Researcher: The surface this nanobody covers is a patch of strands and neighbouring loops on the nucleoside diphosphate kinase regulator from an unclassified Brevundimonas. Numbering is sequential along each chain, with no antibody scheme.

The target is: MSPRPKIYIGAADHDRLSRLVGDMPGAGVAGLLQQELDRAVVEPEGRPARGAPLYRWLHYVDGRSETPRRIQIVMPQDADIDAGKVSILSHVGAGLIGLAEGRTIAWTDPSGAERRLTLVRIEEPEDG

The starting nanobody is: EVQLVESGGGLVQAGGSLRLSCVASGIIRPLKLGAWYRQPPGNERDWVATIVKSYGYIADSVKGRFTVSRDNAKNTLYLQMNSLEPEDTATYYCWDYGSQIWGQGTLVTVSS

Modelled complex:
Amino acid sequence: MSPRPKIYIGAADHDRLSRLVGDMPGAGVAGLLQQELDRAVVEPEGRPARGAPLYRWLHYVDGRSETPRRIQIVMPQDADIDAGKVSILSHVGAGLIGLAEGRTIAWTDPSGAERRLTLVRIEEPEDG
Amino acid sequence: EVQLVESGGGLVQAGGSLRLSCVASGIIRPLKLGAWYRQPPGNERDWVATIVKSYGYIADSVKGRFTVSRDNAKNTLYLQMNSLEPEDTATYYCWDYGSQIWGQGTLVTVSS
């Protein structure tokens, strides 16, 4: 099992994600997200993001895919797969949160297969 | 067995250019998803660029000065480095995401 890279999560995101998973069972995707939040480097507000934040457009590659996908990680109530908005309570969302550009996160899915995601771009914030 | 061999490093004056190459041998499919990293002296290895298919992604610190490309016929990944600065001094490594193999690295030294 490869070592997991450091992840970087802003304080506001860390707080709301911790509240989200605090009442959930410690298994499955929620368990994965709990583990990631426990090890995350929490960054102060107002800093440029070093890791993939919530509600930012991201580009990532899954395994050995030749085509990057463009998604935004959102809170579960804002999920909309057709619009590219992926719930934080998905393996993609929980895997990519806080990941730095160029880094790969790996985990073993419930079937025992290794899954790998590589983050290749955190887009600039959109105008407000 | 997959091996990655970087070349093109050397000593260059600030403002100069270098083109690094990474040739994959053994398996024909290496570098389908490939990357360049660099390790400045005494520092951690930093991501520089990733290429997948025809899509190139460049780290913000070198955006506008570096570009990444691939020649599928030669199974070669390139890093074009322009407007080099002393802070670009590092050992540059090629990485193949699929096989998870590093090259041995090529040293780039940028003198002021």
């Amino acid at each position: 099992m490869s070592p997991r890279p450091k992840i970087y999560i802003g304080a506001a995101d860390h707080d709301r994600l911790s509240r989200l998973v605090g009442d959930m069972p410690g298994a499955g995707v929620a368990g994965l997200l709990q583990q990631e939040l426990d090890r995350a480097v929490v960054e102060p507000e107002g800093r440029p993001a070093r890791g993939a934040p919530l509600y930012r457009w991201l580009h990532y590659v899954d395994g050995r895919s030749e085509t990057p996908r463009r998604i935004q990680i959102v809170m579960p109530q804002d999920a909309d797969i057709d619009a590219g908005k992926v719930s934080i309570l998905s393996h993609v969302g929980a895997g990519l949160i806080g990941l730095a550009e160029g880094r790969t996160i790996a985990w073993t899915d419930p079937s025992g297969a290794e899954r790998r995601l590589t983050l290749v771009r955190i887009e600039e914030p959109e105008d407000g | 067995e997959v091996q990655l061999v970087e070349s093109g490093g050397g000593l260059v004056q600030a403002g100069g250019s270098l083109r690094l190459s990474c040739v994959a041998s053994g398996i024909i499919r290496p570098l389908k998803l490939g990357a360049w990293y660099r390790q400045p002296p005494g520092n951690e290895r930093d991501w520089v660029a990733t290429i997948v298919k025809s899509y190139g992604y460049i780290a913000d610190s070198v955006k506008g000065r570096f570009t990444v490309s691939r020649d599928n016929a030669k199974n070669t990944l390139y890093l074009q480095m322009n407007s080099l600065e002393p802070e670009d001094t590092a050992t540059y490594y090629c990485w193949d995401y699929g096989s998870q193999i590093w090259g041995q690295g090529t040293l780039v030294t940028v003198s002021s």

How do they meet?

Modeller: All structures and outcomes here are computed predictions, plausible but never checked by measurement. The binder's CDR2 lies across target Pro68 and Val120, CDR1 meets target Val61 and Glu66, and CDR3 reaches target Arg116 and Thr118. Its framework covers target Glu101 and Gly102. Each variant swaps binder residues in the reference, the best design so far, and is compared with it.

Researcher: What does Y55V/Y57G/Y97E/Q100E do?

Modeller: It is predicted to bind far more weakly. Binder Tyr55 and Tyr57 originally rest against target Pro68, while binder Tyr97 and Gln100 hydrogen-bond to the target's Gly102 backbone and Arg116, respectively. The variant has no reliable placement. Removing three aromatic rings plausibly strips away too much contact surface.

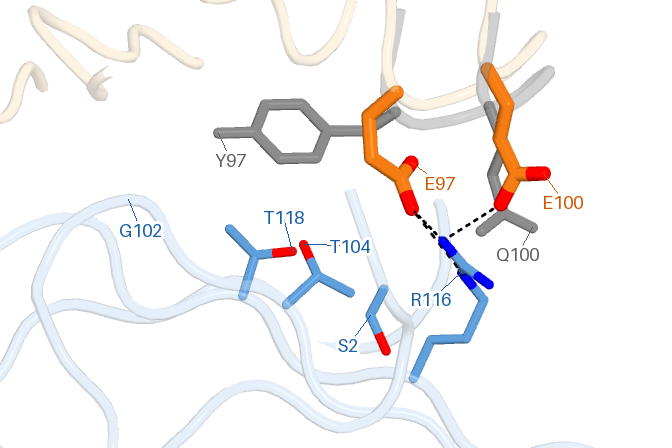
Y97E/Q100E near target Gly102, Arg116 and Thr118, with old side chains gray, new ones orange and target residues blue. Throughout, dashed lines are the polar contacts of just the one model drawn; the discussion ignores those that don't recur across predictions.

Researcher: And R29D/Y55W?

Modeller: This one is predicted to bind more tightly and becomes the reference. Binder Trp55 keeps the tyrosine's contact with target Pro68 and extends to target Thr67, suggesting that a broader ring covers this loop better. Binder position 29 makes no lasting contact either way, though its charge reversal could contribute.

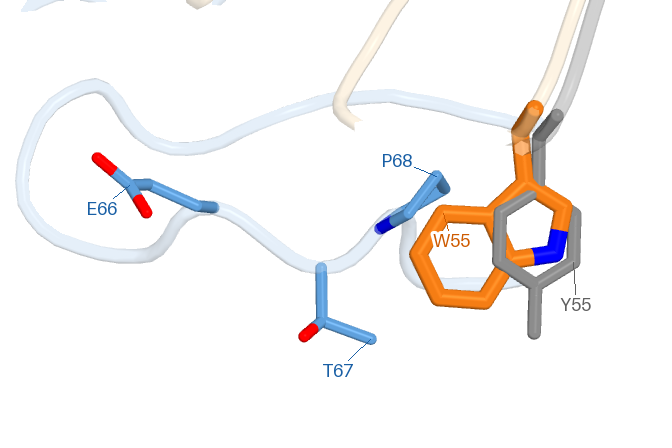
Y55W beside target Glu66, Thr67 and Pro68.

Researcher: What about L33M/V52P/I58L/Y97R?

Modeller: Much weaker binding is predicted, without a dependable pose. In the reference, binder Val52 nestles among target Val61, Glu66 and Pro68, and binder Tyr97 meets target Gly102 and Thr118. Proline may distort CDR2, and arginine replaces a ring with a flexible, charged chain. Binder Leu33 and Ile58 have little or no contact to lose.

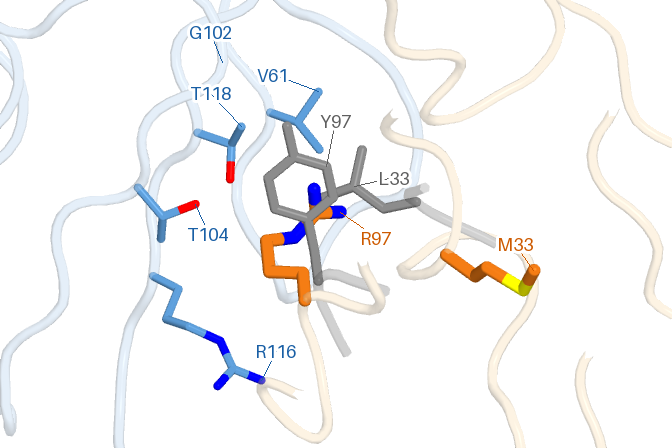
Y97R/L33M overlaid on the reference pose, near target Val61, Gly102 and Thr118.

Researcher: How does Y97N/Q100L fare?

Modeller: It is predicted to bind more weakly. Binder Asn97 trades the tyrosine's contacts for hydrogen bonds with target Thr104 and Arg116, and binder Leu100 leans on that arginine. Elsewhere, binder Leu33 settles against target Thr118, but binder Thr50 leaves target Val120. The new contacts apparently do not repay the lost ones.

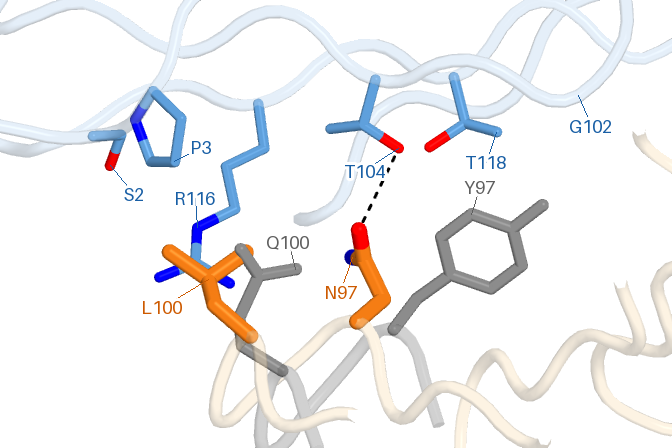
Y97N/Q100L near target Thr104, Arg116 and Thr118.

Researcher: What happens with P30G/L33F/G56T/Y97F?

Modeller: Predicted binding tightens, and all four swaps carry forward. Where binder Leu33 only grazes the surface, Phe33 presses against target Val61 and Glu66, perhaps filling the space better. Binder Phe97 stays on target Thr118 without the hydrogen bond to target Gly102, so that bond seems dispensable here. Binder positions 30 and 56 make no stable contact, while binder Lys53 gains a hydrogen bond to target Thr67. No single swap can take the credit.

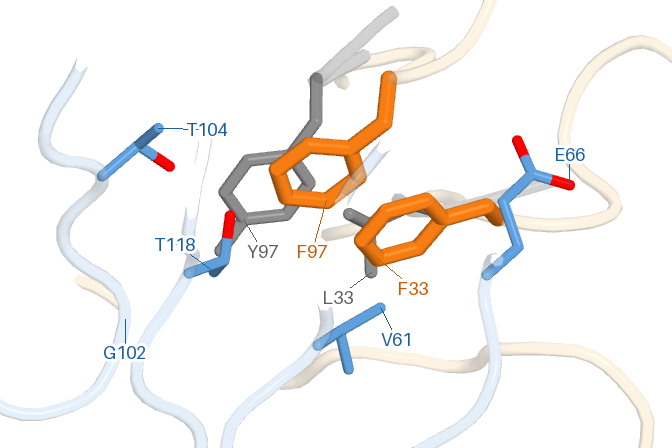
Y97F/L33F beside target Val61, Glu66 and Thr118.

Researcher: And F33W/Y57I?

Modeller: The pair is predicted to bind far more weakly, and its placement is uncertain. Tryptophan may be too bulky where binder Phe33 meets target Val61 and Glu66. Alternatively, isoleucine may fail to span target Pro68, Val120 and Arg121 as binder Tyr57 does.

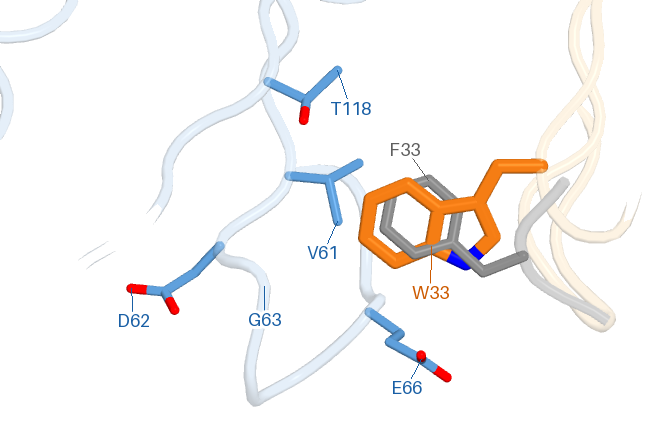
F33W near target Val61, Glu66 and Thr118.

Researcher: What comes of F33M/K53D/Y57F?

Modeller: Modelled binding falls steeply, with no settled pose. The binder loses its Phe33 ring and Tyr57 hydroxyl. Binder Lys53, which lies along target Glu66 and bonds to target Thr67, becomes a short acid that the glutamate could repel.

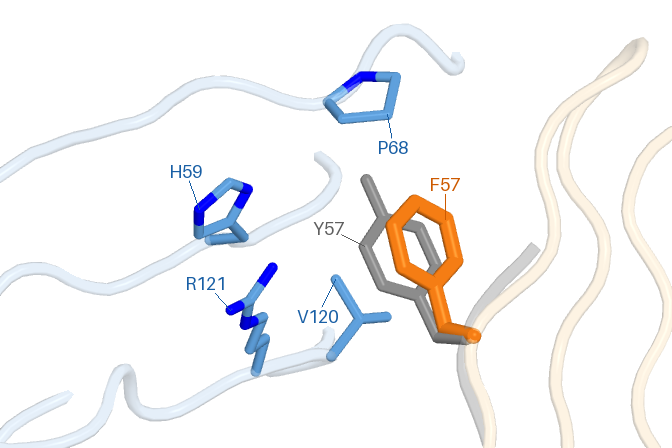
Y57F overlaid on the reference pose, near target His59, Pro68, Val120 and Arg121.

Researcher: How about F33L/T50L/K53H/Y57V?

Modeller: It is expected to bind much more weakly, and no clear arrangement emerges. Binder Thr50 and Tyr57 both touch target Val120 in the reference, and enlarging one while shrinking the other may spoil that fit. The other swaps alter both a ring and a positive charge lying against target Glu66.

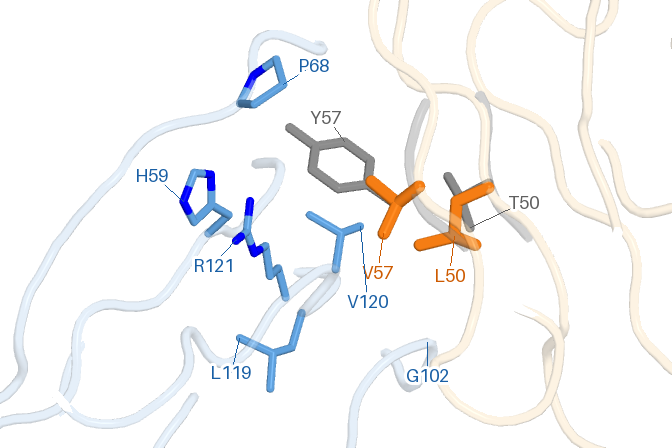
Y57V/T50L overlaid on the reference pose, near target Pro68, Gly102 and Val120.

Researcher: And F33L/Y57T/F97S?

Modeller: The prediction is far weaker binding, with no trustworthy pose. The binder rings covering target Val61, Pro68 and Thr118 all give way to smaller side chains, which probably cannot cover the same area.

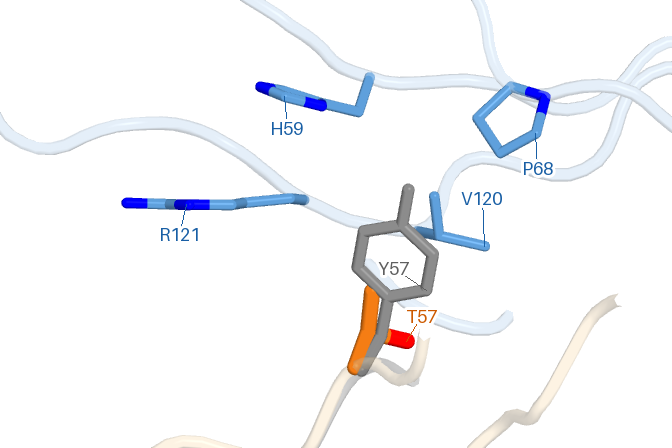
Y57T overlaid on the reference pose, near target Pro68, Val120 and Arg121.

Researcher: What does G34V/I58Y/G98K do?

Modeller: This variant is predicted to bind more tightly and takes over as the reference. Unlike the glycine it replaces, binder Lys98 brushes target Glu66 and Arg116, and binder Phe33 now also reaches target Thr118. Binder positions 34 and 58 have no steady partner before or after. Replacing glycines might stiffen the binder, but these small contact changes do not fully explain the gain.

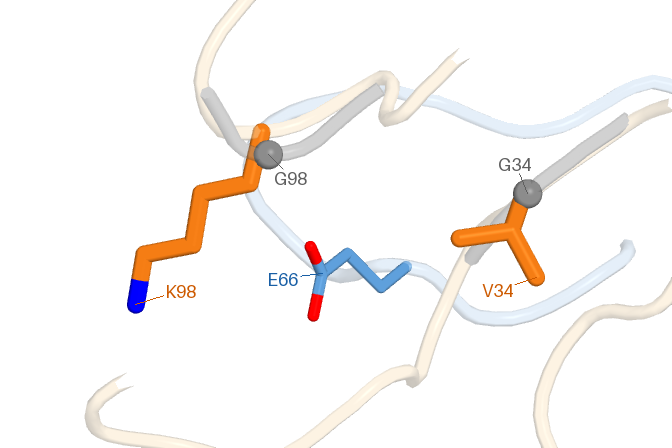
G98K/G34V with target Glu66.

Researcher: What about K32R/F33R?

Modeller: Binding is predicted to weaken sharply, leaving the pose unresolved. Binder Lys32 only skims target Glu66, whereas binder Phe33 fits against target Val61, Glu66 and Thr118. Despite the nearby acid, arginine's charged tip may be costly to bury against valine.

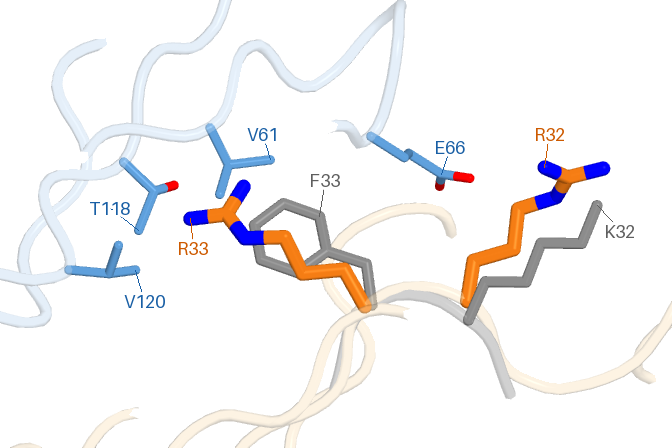
F33R/K32R overlaid on the reference pose, near target Val61, Glu66 and Thr118.

Researcher: And K32I/V52D/F97L/K98L?

Modeller: It is predicted to bind far more weakly, with no reliable placement. Two binder lysines near target Glu66 disappear, and an acid replaces binder Val52 beside that same glutamate, so the charges probably match less well. The binder ring on target Thr118 goes too.

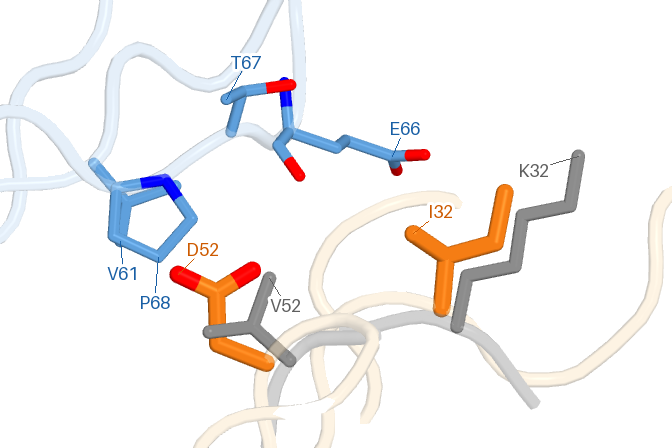
V52D/K32I overlaid on the reference pose, near target Val61, Glu66 and Pro68.

Researcher: How does V52T/W55V/Y57F/F97L compare?

Modeller: Its computed binding is much weaker, and its pose uncertain. Binder Val52, Trp55 and Tyr57 all surround target Pro68 in the reference. Added polarity, reduced bulk and a missing hydroxyl may together loosen that cluster, while leucine may cover target Thr118 less well than phenylalanine.

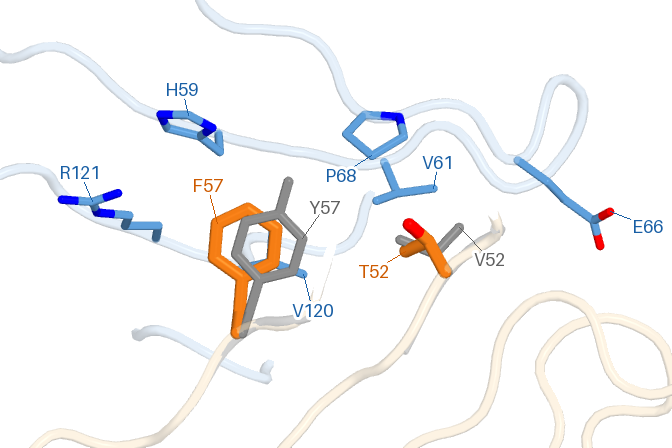
Y57F/V52T overlaid on the reference pose, near target His59, Val61 and Pro68.

Researcher: What happens with I28T/Q100A?

Modeller: That pair is predicted to bind far more weakly. Binder Gln100 rests against target Arg116, and alanine loses the contact, presumably for lack of reach. Binder position 28 has no steady contact either way. One lost contact is a thin explanation for so large a drop, so an effect on CDR1's shape remains possible.

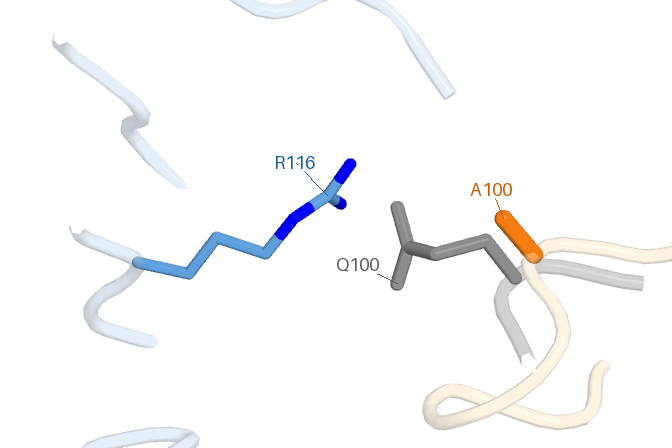
Q100A beside target Arg116.

Researcher: And T50V/F97Y/Q100D?

Modeller: A large loss of binding is predicted, with no convincing pose. Binder Thr50 has only a light contact with target Val120, and Tyr97 appears in earlier references. That casts some suspicion on binder Asp100, which could attract target Arg116 but may be too short to lie along it as glutamine does. The swaps cannot be separated, though.

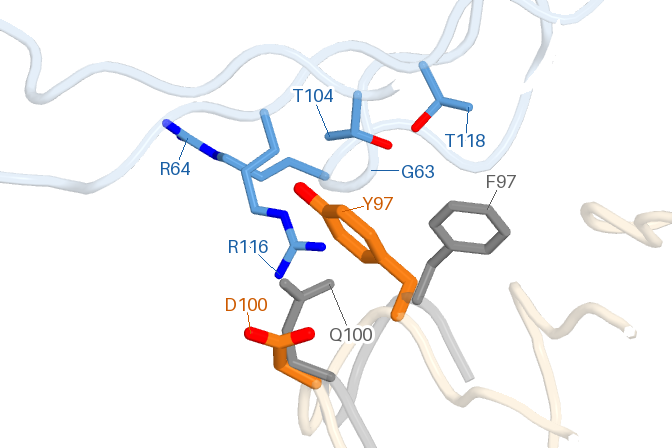
F97Y/Q100D near target Thr104, Arg116 and Thr118.

Researcher: What about K53G/F97N?

Modeller: It is predicted to bind more weakly. Binder Gly53 loses the lysine's hold on target Glu66 and Thr67. Binder Asn97 leaves target Thr118 and hydrogen-bonds to the target's Gly63 backbone and Glu66. Binder Tyr57 gains a bond to target His59, while binder Tyr37 parts from target Met1. Again, new hydrogen bonds seem not to make up for lost packing.

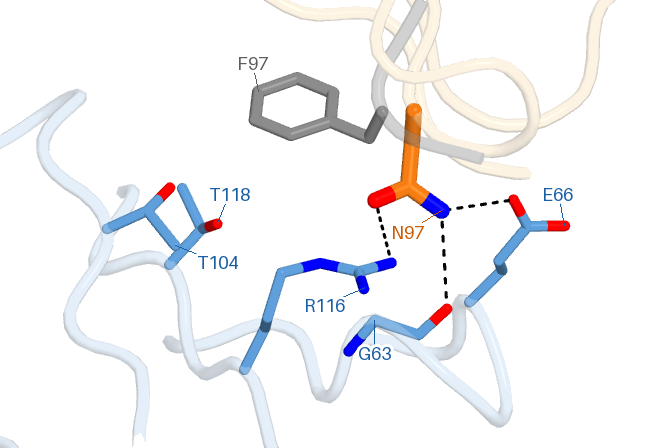
F97N near target Gly63, Glu66 and Thr118.

Researcher: How does F33A/F97N/Q100L fare?

Modeller: Far weaker binding is expected, and the pose is unresolved. Both binder rings on target Thr118 vanish, probably leaving a gap that extends to target Val61. The binder's glutamine against target Arg116 changes as well.

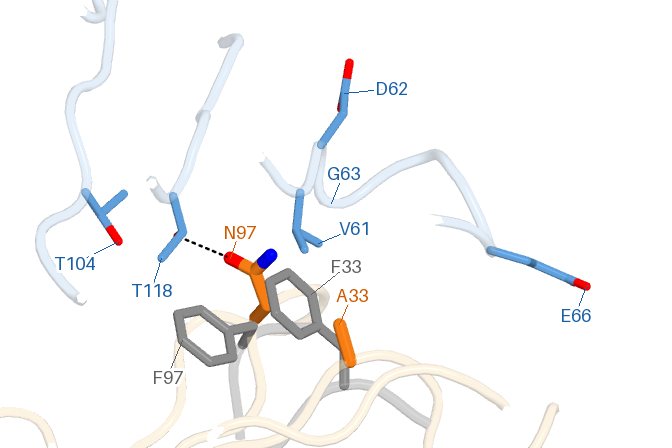
F97N/F33A near target Val61, Glu66 and Thr118.

Researcher: And K32P/T50I/K98H?

Modeller: Predicted binding is about the same, so the reference stays. Binder Pro32 still grazes target Glu66, binder His98 hydrogen-bonds to it, and binder Ile50 lightly meets target Gly102, Thr118 and Val120. Binder Asp46 gains a salt bridge with target Arg103, and binder Trp47 a bond to the target's Glu101 backbone. Perhaps offsetting this, binder Phe33 loses target Thr118 and binder Tyr57 loses target Arg121.

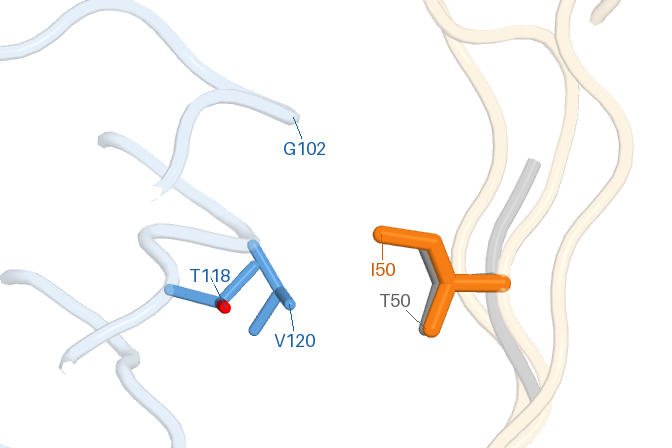
T50I near target Gly102, Thr118 and Val120.

Researcher: Which design is best overall?

Modeller: The one carrying R29D/P30G/L33F/G34V/Y55W/G56T/I58Y/Y97F/G98K. It is predicted to bind far more tightly than the start, with a confidently modelled interface.

Its sequence is: EVQLVESGGGLVQAGGSLRLSCVASGIIDGLKFVAWYRQPPGNERDWVATIVKSWTYYADSVKGRFTVSRDNAKNTLYLQMNSLEPEDTATYYCWDFKSQIWGQGTLVTVSS

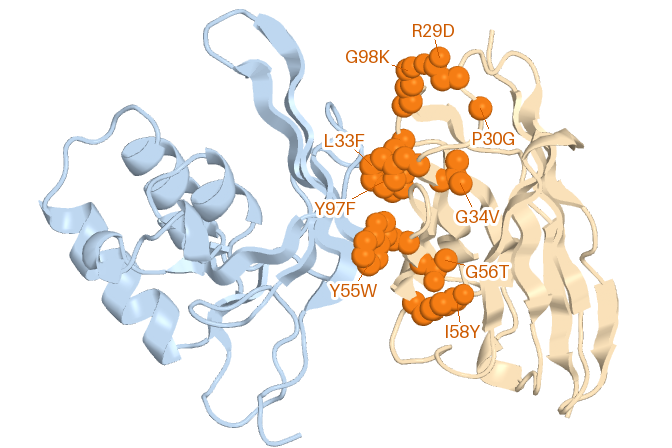
The whole final complex, with the target pale blue, the binder pale orange and side chains that differ from the start as orange spheres.

Researcher: So what does this target want from a binder?

Modeller: The predictions favor broad aromatic cover: binder Phe33 on target Val61, Glu66 and Thr118; binder Phe97 on target Thr118; binder Trp55 on target Pro68; and binder Tyr57 across target His59, Pro68, Val120 and Arg121. Among those rings they favor a compact hydrophobic Val52, with binder Lys53 along target Glu66 and Thr67, and binder Gln100 reaching target Arg116. The binder's unchanged Tyr37, Arg45 and Trp47 hold the target stretch from Glu101 to Arg103, and its Trp95 and Trp102 cover target Met1.

Because the swaps come in groups, each preference is an inference. Binder positions 32, 50 and 98 appear to allow some variety. The predictions argue against shrinking the rings, trading their packing for small hydrogen-bonding groups, shortening binder residue 100, putting a charge at binder position 33, or placing acids beside target Glu66.